The target is a bacterial YdhG-like domain-containing protein.

Target sequence: MERFDTRVDAYISTFPPAVQLLLLQLRAIIHEEAPDVVETISWGMPTFKYKGTLVFFAGFKKHIGFYPLPSGIEAFAHELAGYHTSKGTIQFPLGAKLPEDLIRKLLRYRIAENEEKAKESRH

Starting nanobody, numbered sequentially along the chain: EVQLVESGGGLVQPGGSLRLSCAASGGTISDYDVGWFRQAPGKEREFVAAILRIIDFIAYADSVKGRFTISADNSKNTAYLQMNSLKPEDTAVYYCAKGDPDGVSDWGQGTLVTVSS

Predicted complex (target, then binder):
């Protein structure tokens, strides 16, 4: 599996420049926090795997979507109060800076969760 | 093992509509991601639409946004793709898919949609 999948490059290239910028920033943060992460496309979206599915992201006309799975949303519900969220999704609007510290916290939580599940897989 | 059977394909004129169905058996689809992919002759299979139940999200490929609608009826264990404003470039074999965030685990046999004047 490739750490950088050219299909993710192709996906990002289909959006307006402002969306591309945010997606590239998010992609960079993911690789910084998870150096062993590998990229793929699942259900038409860039998907990042580290001992299982870690996170997804997607582009839209006026925001990007970041998908740390339901456990990530539940764990950081208070810090996410200012964002549009659902069971497993967070919306980040164009025109604002990404909340990098929050994104890194979500990633570290998901990384630790996947590492814990991998240790328990022998059950 | 879940078996997926698509139906509803056919020949339609540009601007027309079709509704595809994907009936599941051998297991329920209500707790899984379910979606549609398509493959045109000589091209790779591409994503069309999905209900991503694990993250509570509905995704569409840009090329079909506003024209196609995915839905499901859990009581009938069936997913649907309503296709409106069809274009010749929508011509393809449409495959139903079931899976989870790790990807597709089960595929249907496909149903042919031809959009031609």
């Amino acid at each position: 599996m490739e750490r950088f999948d050219t299909r993710v490059d192709a996906y990002i290239s289909t959006f307006p420049p402002a969306v591309q910028l945010l997606l590239l920033q998010l992609r960079a943060i993911i690789h910084e926090e998870a150096p062993d992460v590998v990229e793929t496309i699942s259900w038409g979206m860039p998907t990042f795997k580290y001992k299982g599915t870690l996170v997804f992201f997607a582009g839209f006309k006026k925001h990007i979507g970041f998908y740390p799975l339901p456990s990530g949303i539940e764990a950081f519900a208070h810090e996410l109060a200012g964002y549009h969220t659902s069971k497993g999704t967070i919306q980040f609007p164009l025109g604002a800076k990404l909340p990098e510290d929050l994104i890194r916290k979500l990633l570290r939580y998901r990384i630790a969760e996947n590492e814990e599940k991998a240790k328990e897989s022998r059950h | 093992e879940v078996q997926l059977v698509e139906s509803g394909g056919g020949l339609v004129q540009p601007g027309g509509s079709l509704r595809l169905s994907c009936a599941a058996s051998g297991g329920t689809i209500s707790d899984y991601d379910v979606g549609w992919f398509r493959q045109a002759p000589g091209k790779e299979r591409e994503f069309v639409a999905a209900i991503l139940r694990i993250i509570d999200f509905i995704a569409y490929a840009d090329s079909v946004k506003g024209r196609f609608t995915i839905s499901a009826d859990n009581s009938k264990n069936t997913a649907y793709l309503q296709m409106n404003s069809l274009k010749p470039e929508d011509t393809a074999v449409y495959y139903c898919a079931k899976g989870d965030p790790d990807g597709v685990s089960d595929w249907g046999q496909g149903t042919l949609v031809t959009v031609s004047s």

All structures and binding outcomes here are computed predictions, not laboratory measurements.

Problem. Is L52Y, in the binder's CDR2, a predicted upgrade over the starting design?

Solution. No, it is a large predicted downgrade. Binder L52 rests against target W43. Tyrosine keeps that contact, reaches target M45 and hydrogen-bonds to the backbone of target S42 and W43, while binder I54 gains a contact with target P70. These additions do not explain the loss, though the larger, more polar ring may be hard to accommodate. The starting design remains the incumbent, the best so far.

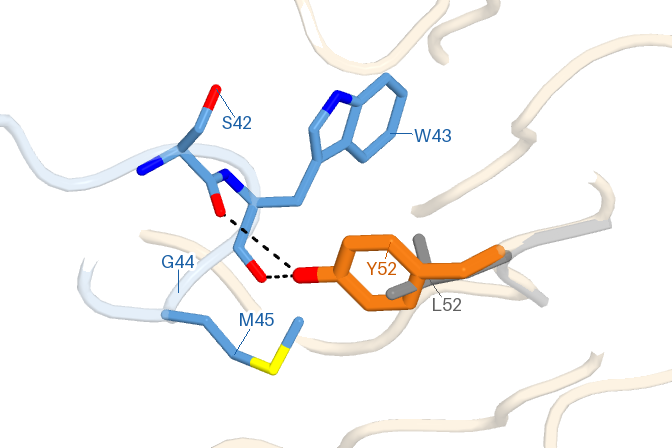
L52Y beside target S42, W43, G44 and M45, with the old side chain in gray, the new one in orange and target residues in blue. These views use one predicted model apiece and draw its polar contacts as dashes; a bond that most other predictions lack is treated as absent in the text.

Problem. Evaluate I54F in CDR2: is the predicted binder better, worse or equivalent?

Solution. About equivalent in the model. Both side chains only graze target P70 and K87, so the ring probably has little to gain or disturb. I54 stays.

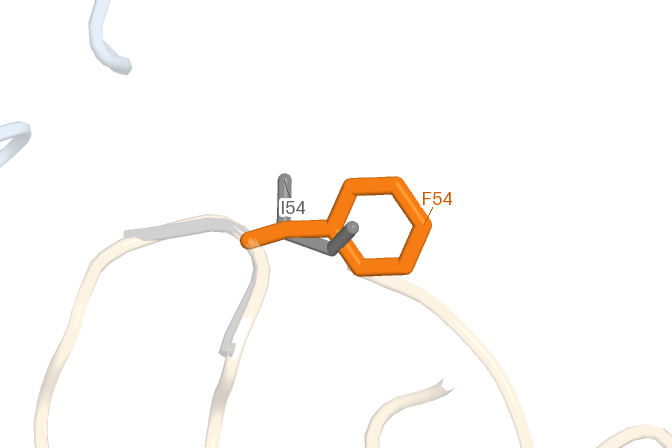
I54F, with no target residue close enough to be drawn.

Problem. Is the CDR3 variant G103S expected to bind better than the incumbent?

Solution. No, it is predicted to be a long step backward. Glycine lightly brushes target S42 and W43, whereas serine makes no lasting contact, and binder P101 loses its backbone hydrogen bond to target T53. The loop may need a conformation that glycine adopts more easily. G103 stays.

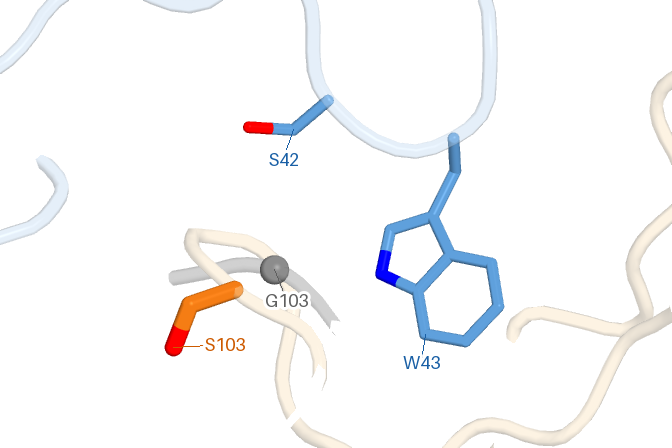
G103S with target S42 and W43.

Problem. Is P101N, in CDR3, an upgrade in predicted binding?

Solution. No, it computes as a sideways move. Asparagine lies against target T53 and F56 as proline does, but lacks the backbone hydrogen bond to T53. Neither that bond nor the proline ring appears essential by itself. The incumbent keeps P101.

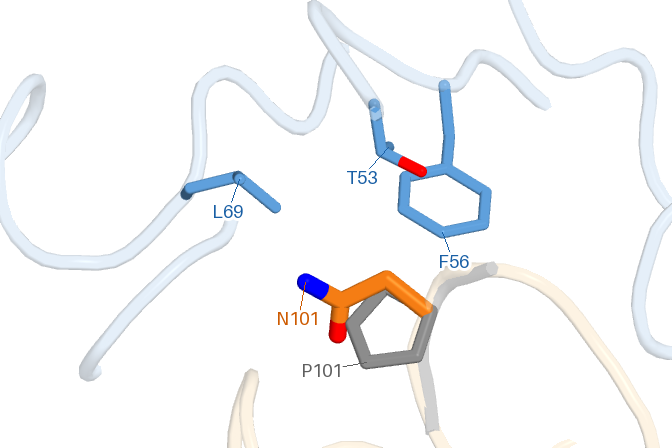
P101N with target T53, F56 and L69.

Problem. Evaluate D56N in CDR2: better, worse or equivalent in modelled binding?

Solution. A worse binder, by prediction. Both residues sit against target K87, so the contacts show no difference. Aspartate's negative charge may attract the lysine even without a salt bridge, an attraction the neutral amide would lose. D56 stays.

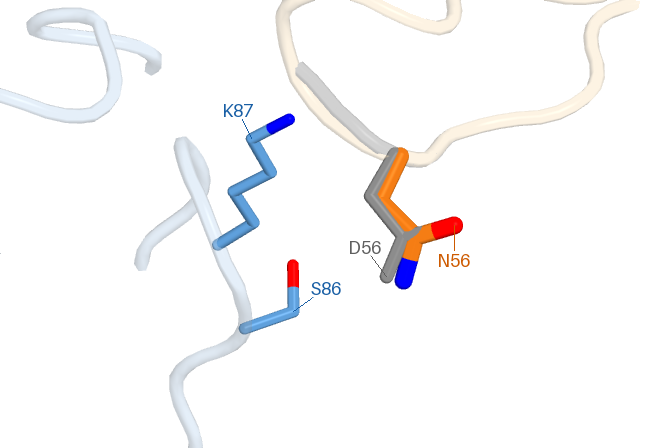
D56N with target S86 and K87.

Problem. Does the CDR2 variant F57L improve on the incumbent's predicted binding?

Solution. Yes, it is a predicted improvement. Phenylalanine touches target M45, F60 and Y67, and leucine keeps only M45 and Y67. However, the backbone of binder I55 gains a hydrogen bond to target S86. A smaller hydrophobic side chain may let the loop settle more comfortably. F57L joins the incumbent.

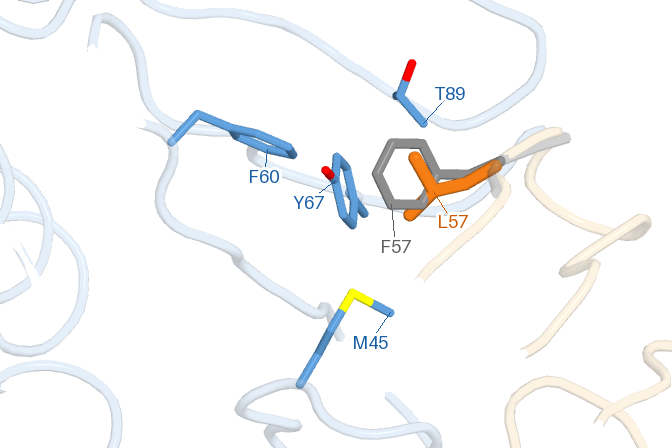
F57L with target M45, F60, Y67 and T89.

Problem. Is L57E, at the same position, an expected upgrade?

Solution. No, the model makes it a downgrade. Glutamate keeps target Y67 but loses M45. Binder L52 picks up target M45, and binder I55 trades target L69 for F56 and loses its backbone hydrogen bond with target G88. A charge in this hydrophobic patch probably unsettles the loop. L57 stays.

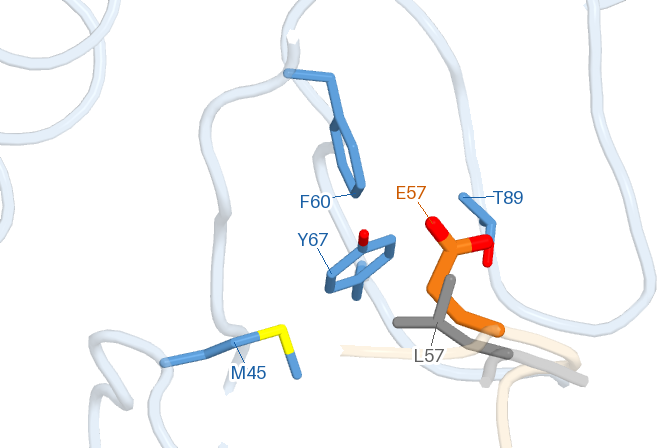
L57E with target M45, F60, Y67 and T89.

Problem. Evaluate I55F in CDR2: is binding predicted to be better, worse or equivalent?

Solution. A much worse predicted binder. Isoleucine nestles among target Y67, L69, G88 and T89, and its backbone hydrogen-bonds to target S86 and G88. Phenylalanine contacts target F56, Y67 and L69 but loses T89 and both hydrogen bonds. Its bulk seems to pull the binder's backbone away from that target loop. I55 stays.

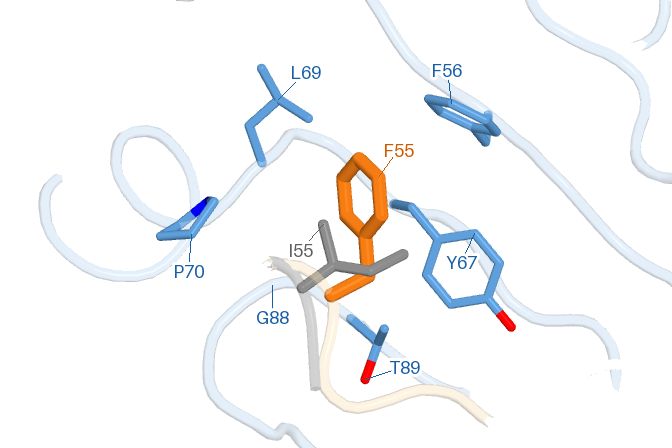
I55F with target F56, Y67, L69, P70, G88 and T89.

Problem. Is the CDR3 variant D102E a computed improvement over the incumbent?

Solution. Yes, the prediction improves. Aspartate hydrogen-bonds to target T53 and, through its own backbone, to target K49. Glutamate gives up the bond to the T53 side chain but keeps those to K49 and the T53 backbone. It adds a salt bridge with K49 and packing against target G52 and T53, while binder D56 gains a backbone hydrogen bond to target S86. The extra methylene plausibly brings the carboxylate within reach of the lysine. D102E is carried forward with F57L.

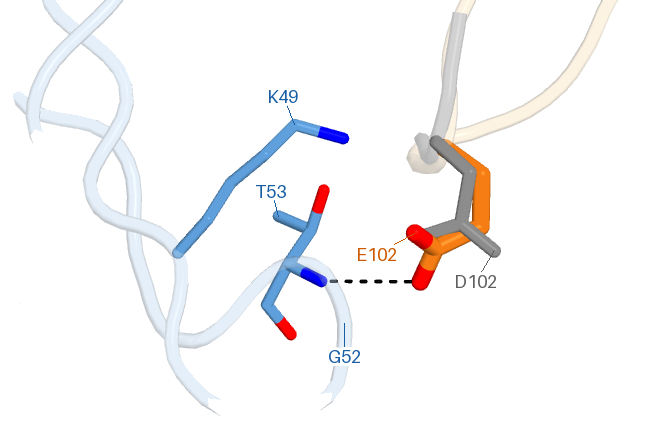
D102E with target K49, G52 and T53.

Problem. Is A59L, in CDR2, an upgrade for modelled binding?

Solution. Yes, it is a predicted upgrade. Alanine makes no stable contact, while leucine reaches target M45 and F60. Binder L57 lets go of target M45, so the two leucines now divide the patch, with L57 on target Y67. Covering more hydrophobic surface is the likely benefit. The incumbent now carries F57L, D102E and A59L.

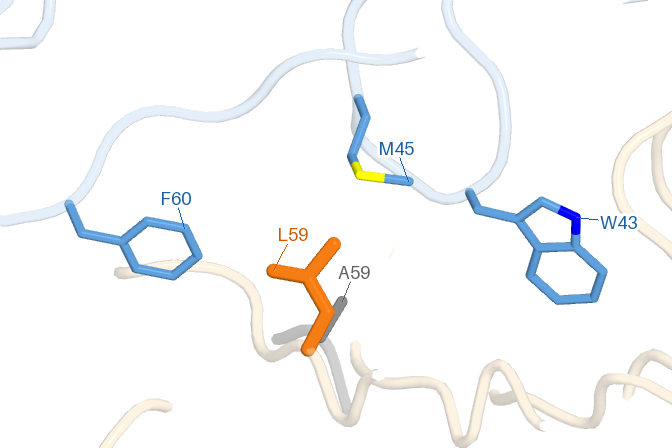
A59L with target W43, M45 and F60.

Problem. Evaluate D33V in CDR1: a better, worse or equivalent predicted binder?

Solution. Far worse in the model. Both side chains lie against target W43, but contacts shift elsewhere. Binder D56 and P101 lose their backbone hydrogen bonds to target S86 and T53, respectively, and P101 leaves target L69. Binder L57 regains target M45, and binder E102 adds packing on target K49 and a backbone bond to target S42. Changes this widespread suggest that aspartate helps position the loops. D33 stays.

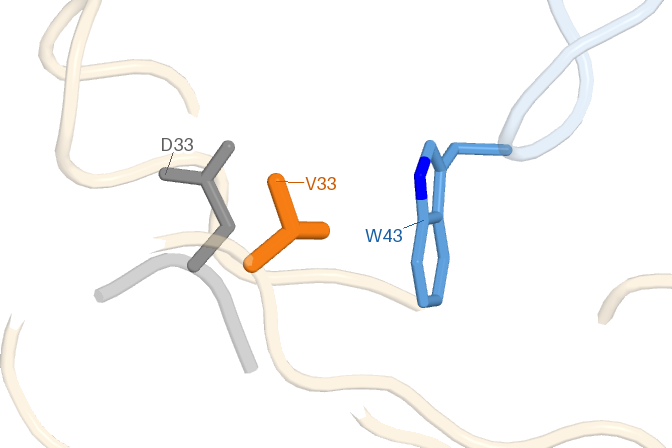
D33V with target W43.

Problem. Does I54F improve predicted binding when made in the current incumbent?

Solution. No, it is predicted to be on par. Isoleucine now packs against target P70, whereas phenylalanine only skims target P70 and K87. Weakening that contact costs little, which again suggests a peripheral position. I54 stays.

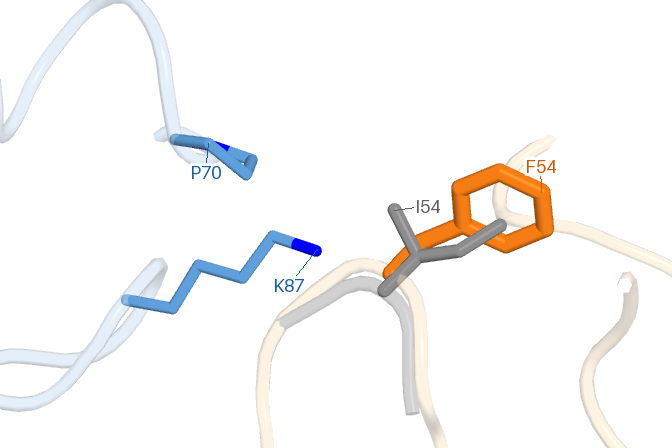
I54F with target P70 and K87.

Problem. Is L57F, which restores the original CDR2 residue, a predicted upgrade?

Solution. No, it is a steep predicted downgrade. Leucine touches only target Y67, and phenylalanine adds target F60 and T89, but binder D56 loses its packing against target S86. As before, leucine wins with fewer contacts of its own. With binder L59 also on target F60, the ring may now crowd the patch. L57 stays.

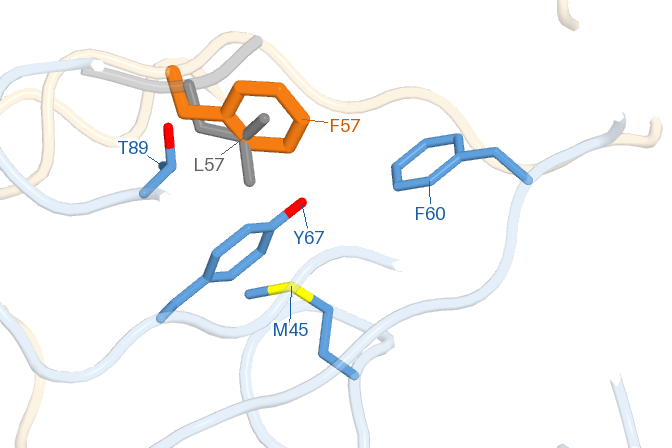
L57F with target M45, F60, Y67 and T89.

Problem. Evaluate G35R in CDR1: is expected binding better, worse or equivalent?

Solution. Expected binding is much worse. Glycine sits at the very edge of contact with target W43. The arginine variant yields no reliable bound structure, so its contacts are unknown. A long, charged side chain could take up room that the tryptophan needs. G35 stays.

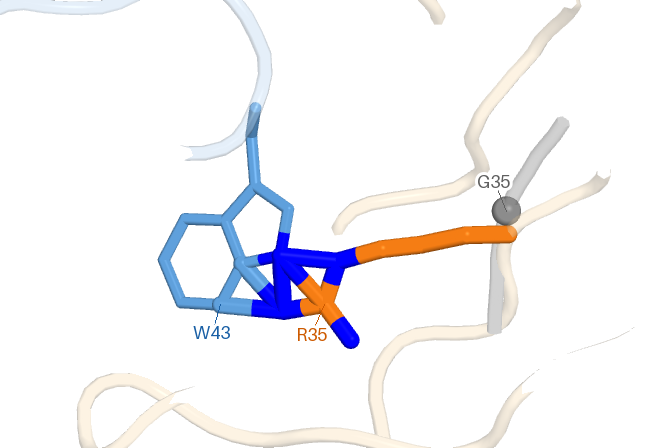
G35R with target W43.

Problem. Is the CDR3 variant E102K a predicted improvement on the incumbent?

Solution. No, it computes as a step backward. Glutamate's salt bridge to target K49, its hydrogen bonds and its packing on target G52 and T53 all disappear. Lysine merely grazes target S42, K49 and T53, consistent with repulsion between two positive charges. E102 stays.

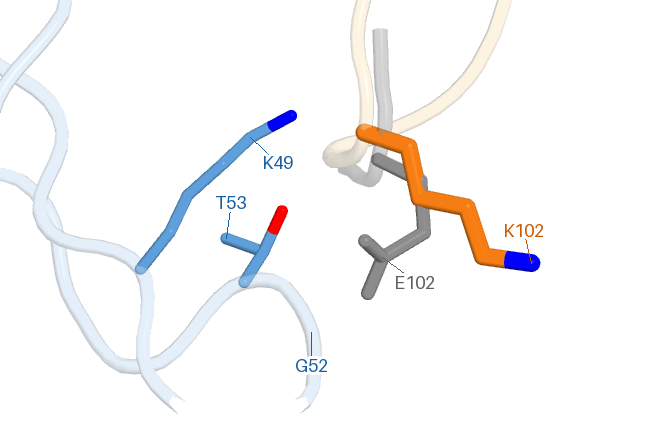
E102K with target K49, G52 and T53.

Problem. Is I55K, in CDR2, an upgrade in computed binding?

Solution. No, the predicted downgrade is severe. Isoleucine fits against target Y67 and L69 and the loop from S86 to T89, but with lysine the model cannot place the binder confidently. Burying a charge in this largely nonpolar site is probably costly. I55 stays.

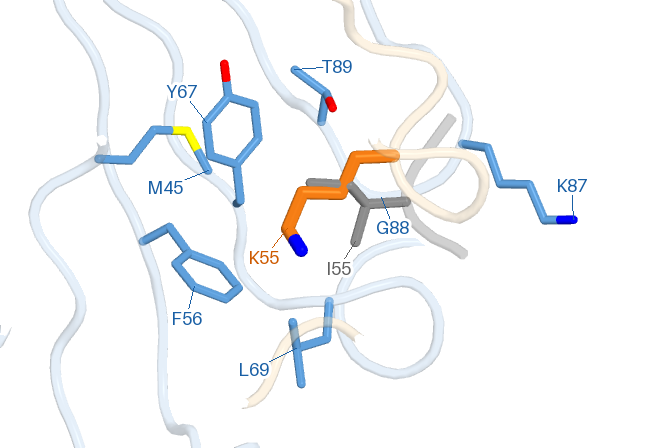
I55K with target M45, F56, Y67, L69, K87, G88 and T89.

Problem. Evaluate I55V at that position: better, worse or equivalent by prediction?

Solution. A far worse predicted binder. Valine keeps both backbone hydrogen bonds and still touches target L69 and G88, but misses target Y67 and T89. Binder P101 also leaves target L69, and new hydrogen bonds from binder R53 to target K87 and binder E102 to target T53 do not compensate. One methyl group fewer apparently leaves the site underfilled. I55 stays.

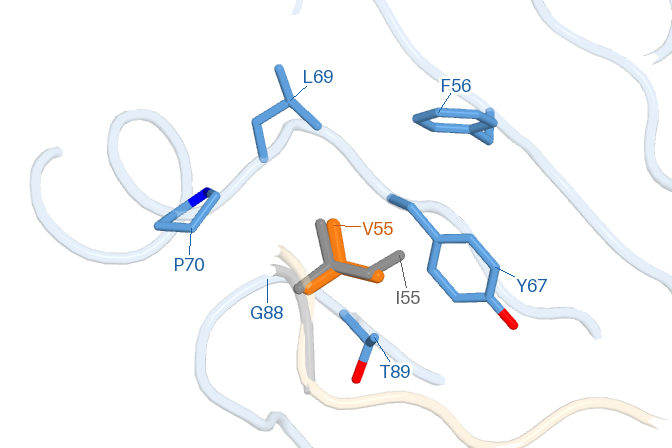
I55V with target F56, Y67, L69, P70, G88 and T89.

Problem. Is the CDR3 variant E102T expected to improve on the incumbent?

Solution. No, it is a predicted step back. Of glutamate's contacts, threonine retains only the backbone hydrogen bond to target K49, although binder L57 gains target T89. Short and neutral, threonine cannot form the salt bridge, which supports the idea that both charge and reach matter here. E102 stays.

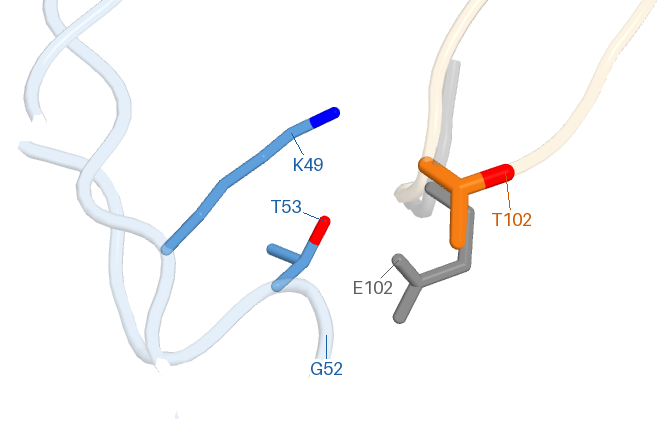
E102T with target K49, G52 and T53.

The best design overall carries F57L, A59L and D102E. It is predicted to bind far better than the starting nanobody, and its interface is modelled with confidence.

Final sequence: EVQLVESGGGLVQPGGSLRLSCAASGGTISDYDVGWFRQAPGKEREFVAAILRIIDLILYADSVKGRFTISADNSKNTAYLQMNSLKPEDTAVYYCAKGDPEGVSDWGQGTLVTVSS

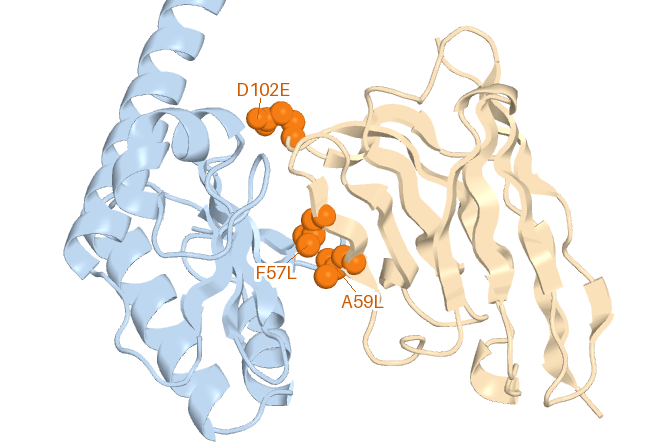
The whole final complex, with the target in pale blue, the binder in pale orange and the side chains that differ from the start as orange spheres.

The predictions favor a binder that surrounds target W43, here with D33, F37, F47, A50, L52, A97 and V104, plus a backbone hydrogen bond from D100. Of these, only D33 and L52 are tested, and they do much better than valine and tyrosine, respectively. Nearby binder positions 35 and 103 favor glycine over the larger residues tried.

In CDR2, the predictions favor hydrophobic side chains of closely matched size. Isoleucine at 55 fills the site by target Y67 and L69 while its backbone bonds to target S86 and G88. Leucine suits both 57, against target Y67, and 59, against target M45 and F60. Aspartate is preferred to asparagine at binder 56, and in CDR3 glutamate at 102 offers the charge and length to pair with target K49. Binder positions 54 and 101 tolerate the replacements tried.

The predictions argue against phenylalanine or the tested charged residues at binder 55 and 57, a shorter side chain at 55, and a positive or short neutral residue at 102. Extra contacts alone are no guide to a better predicted binder.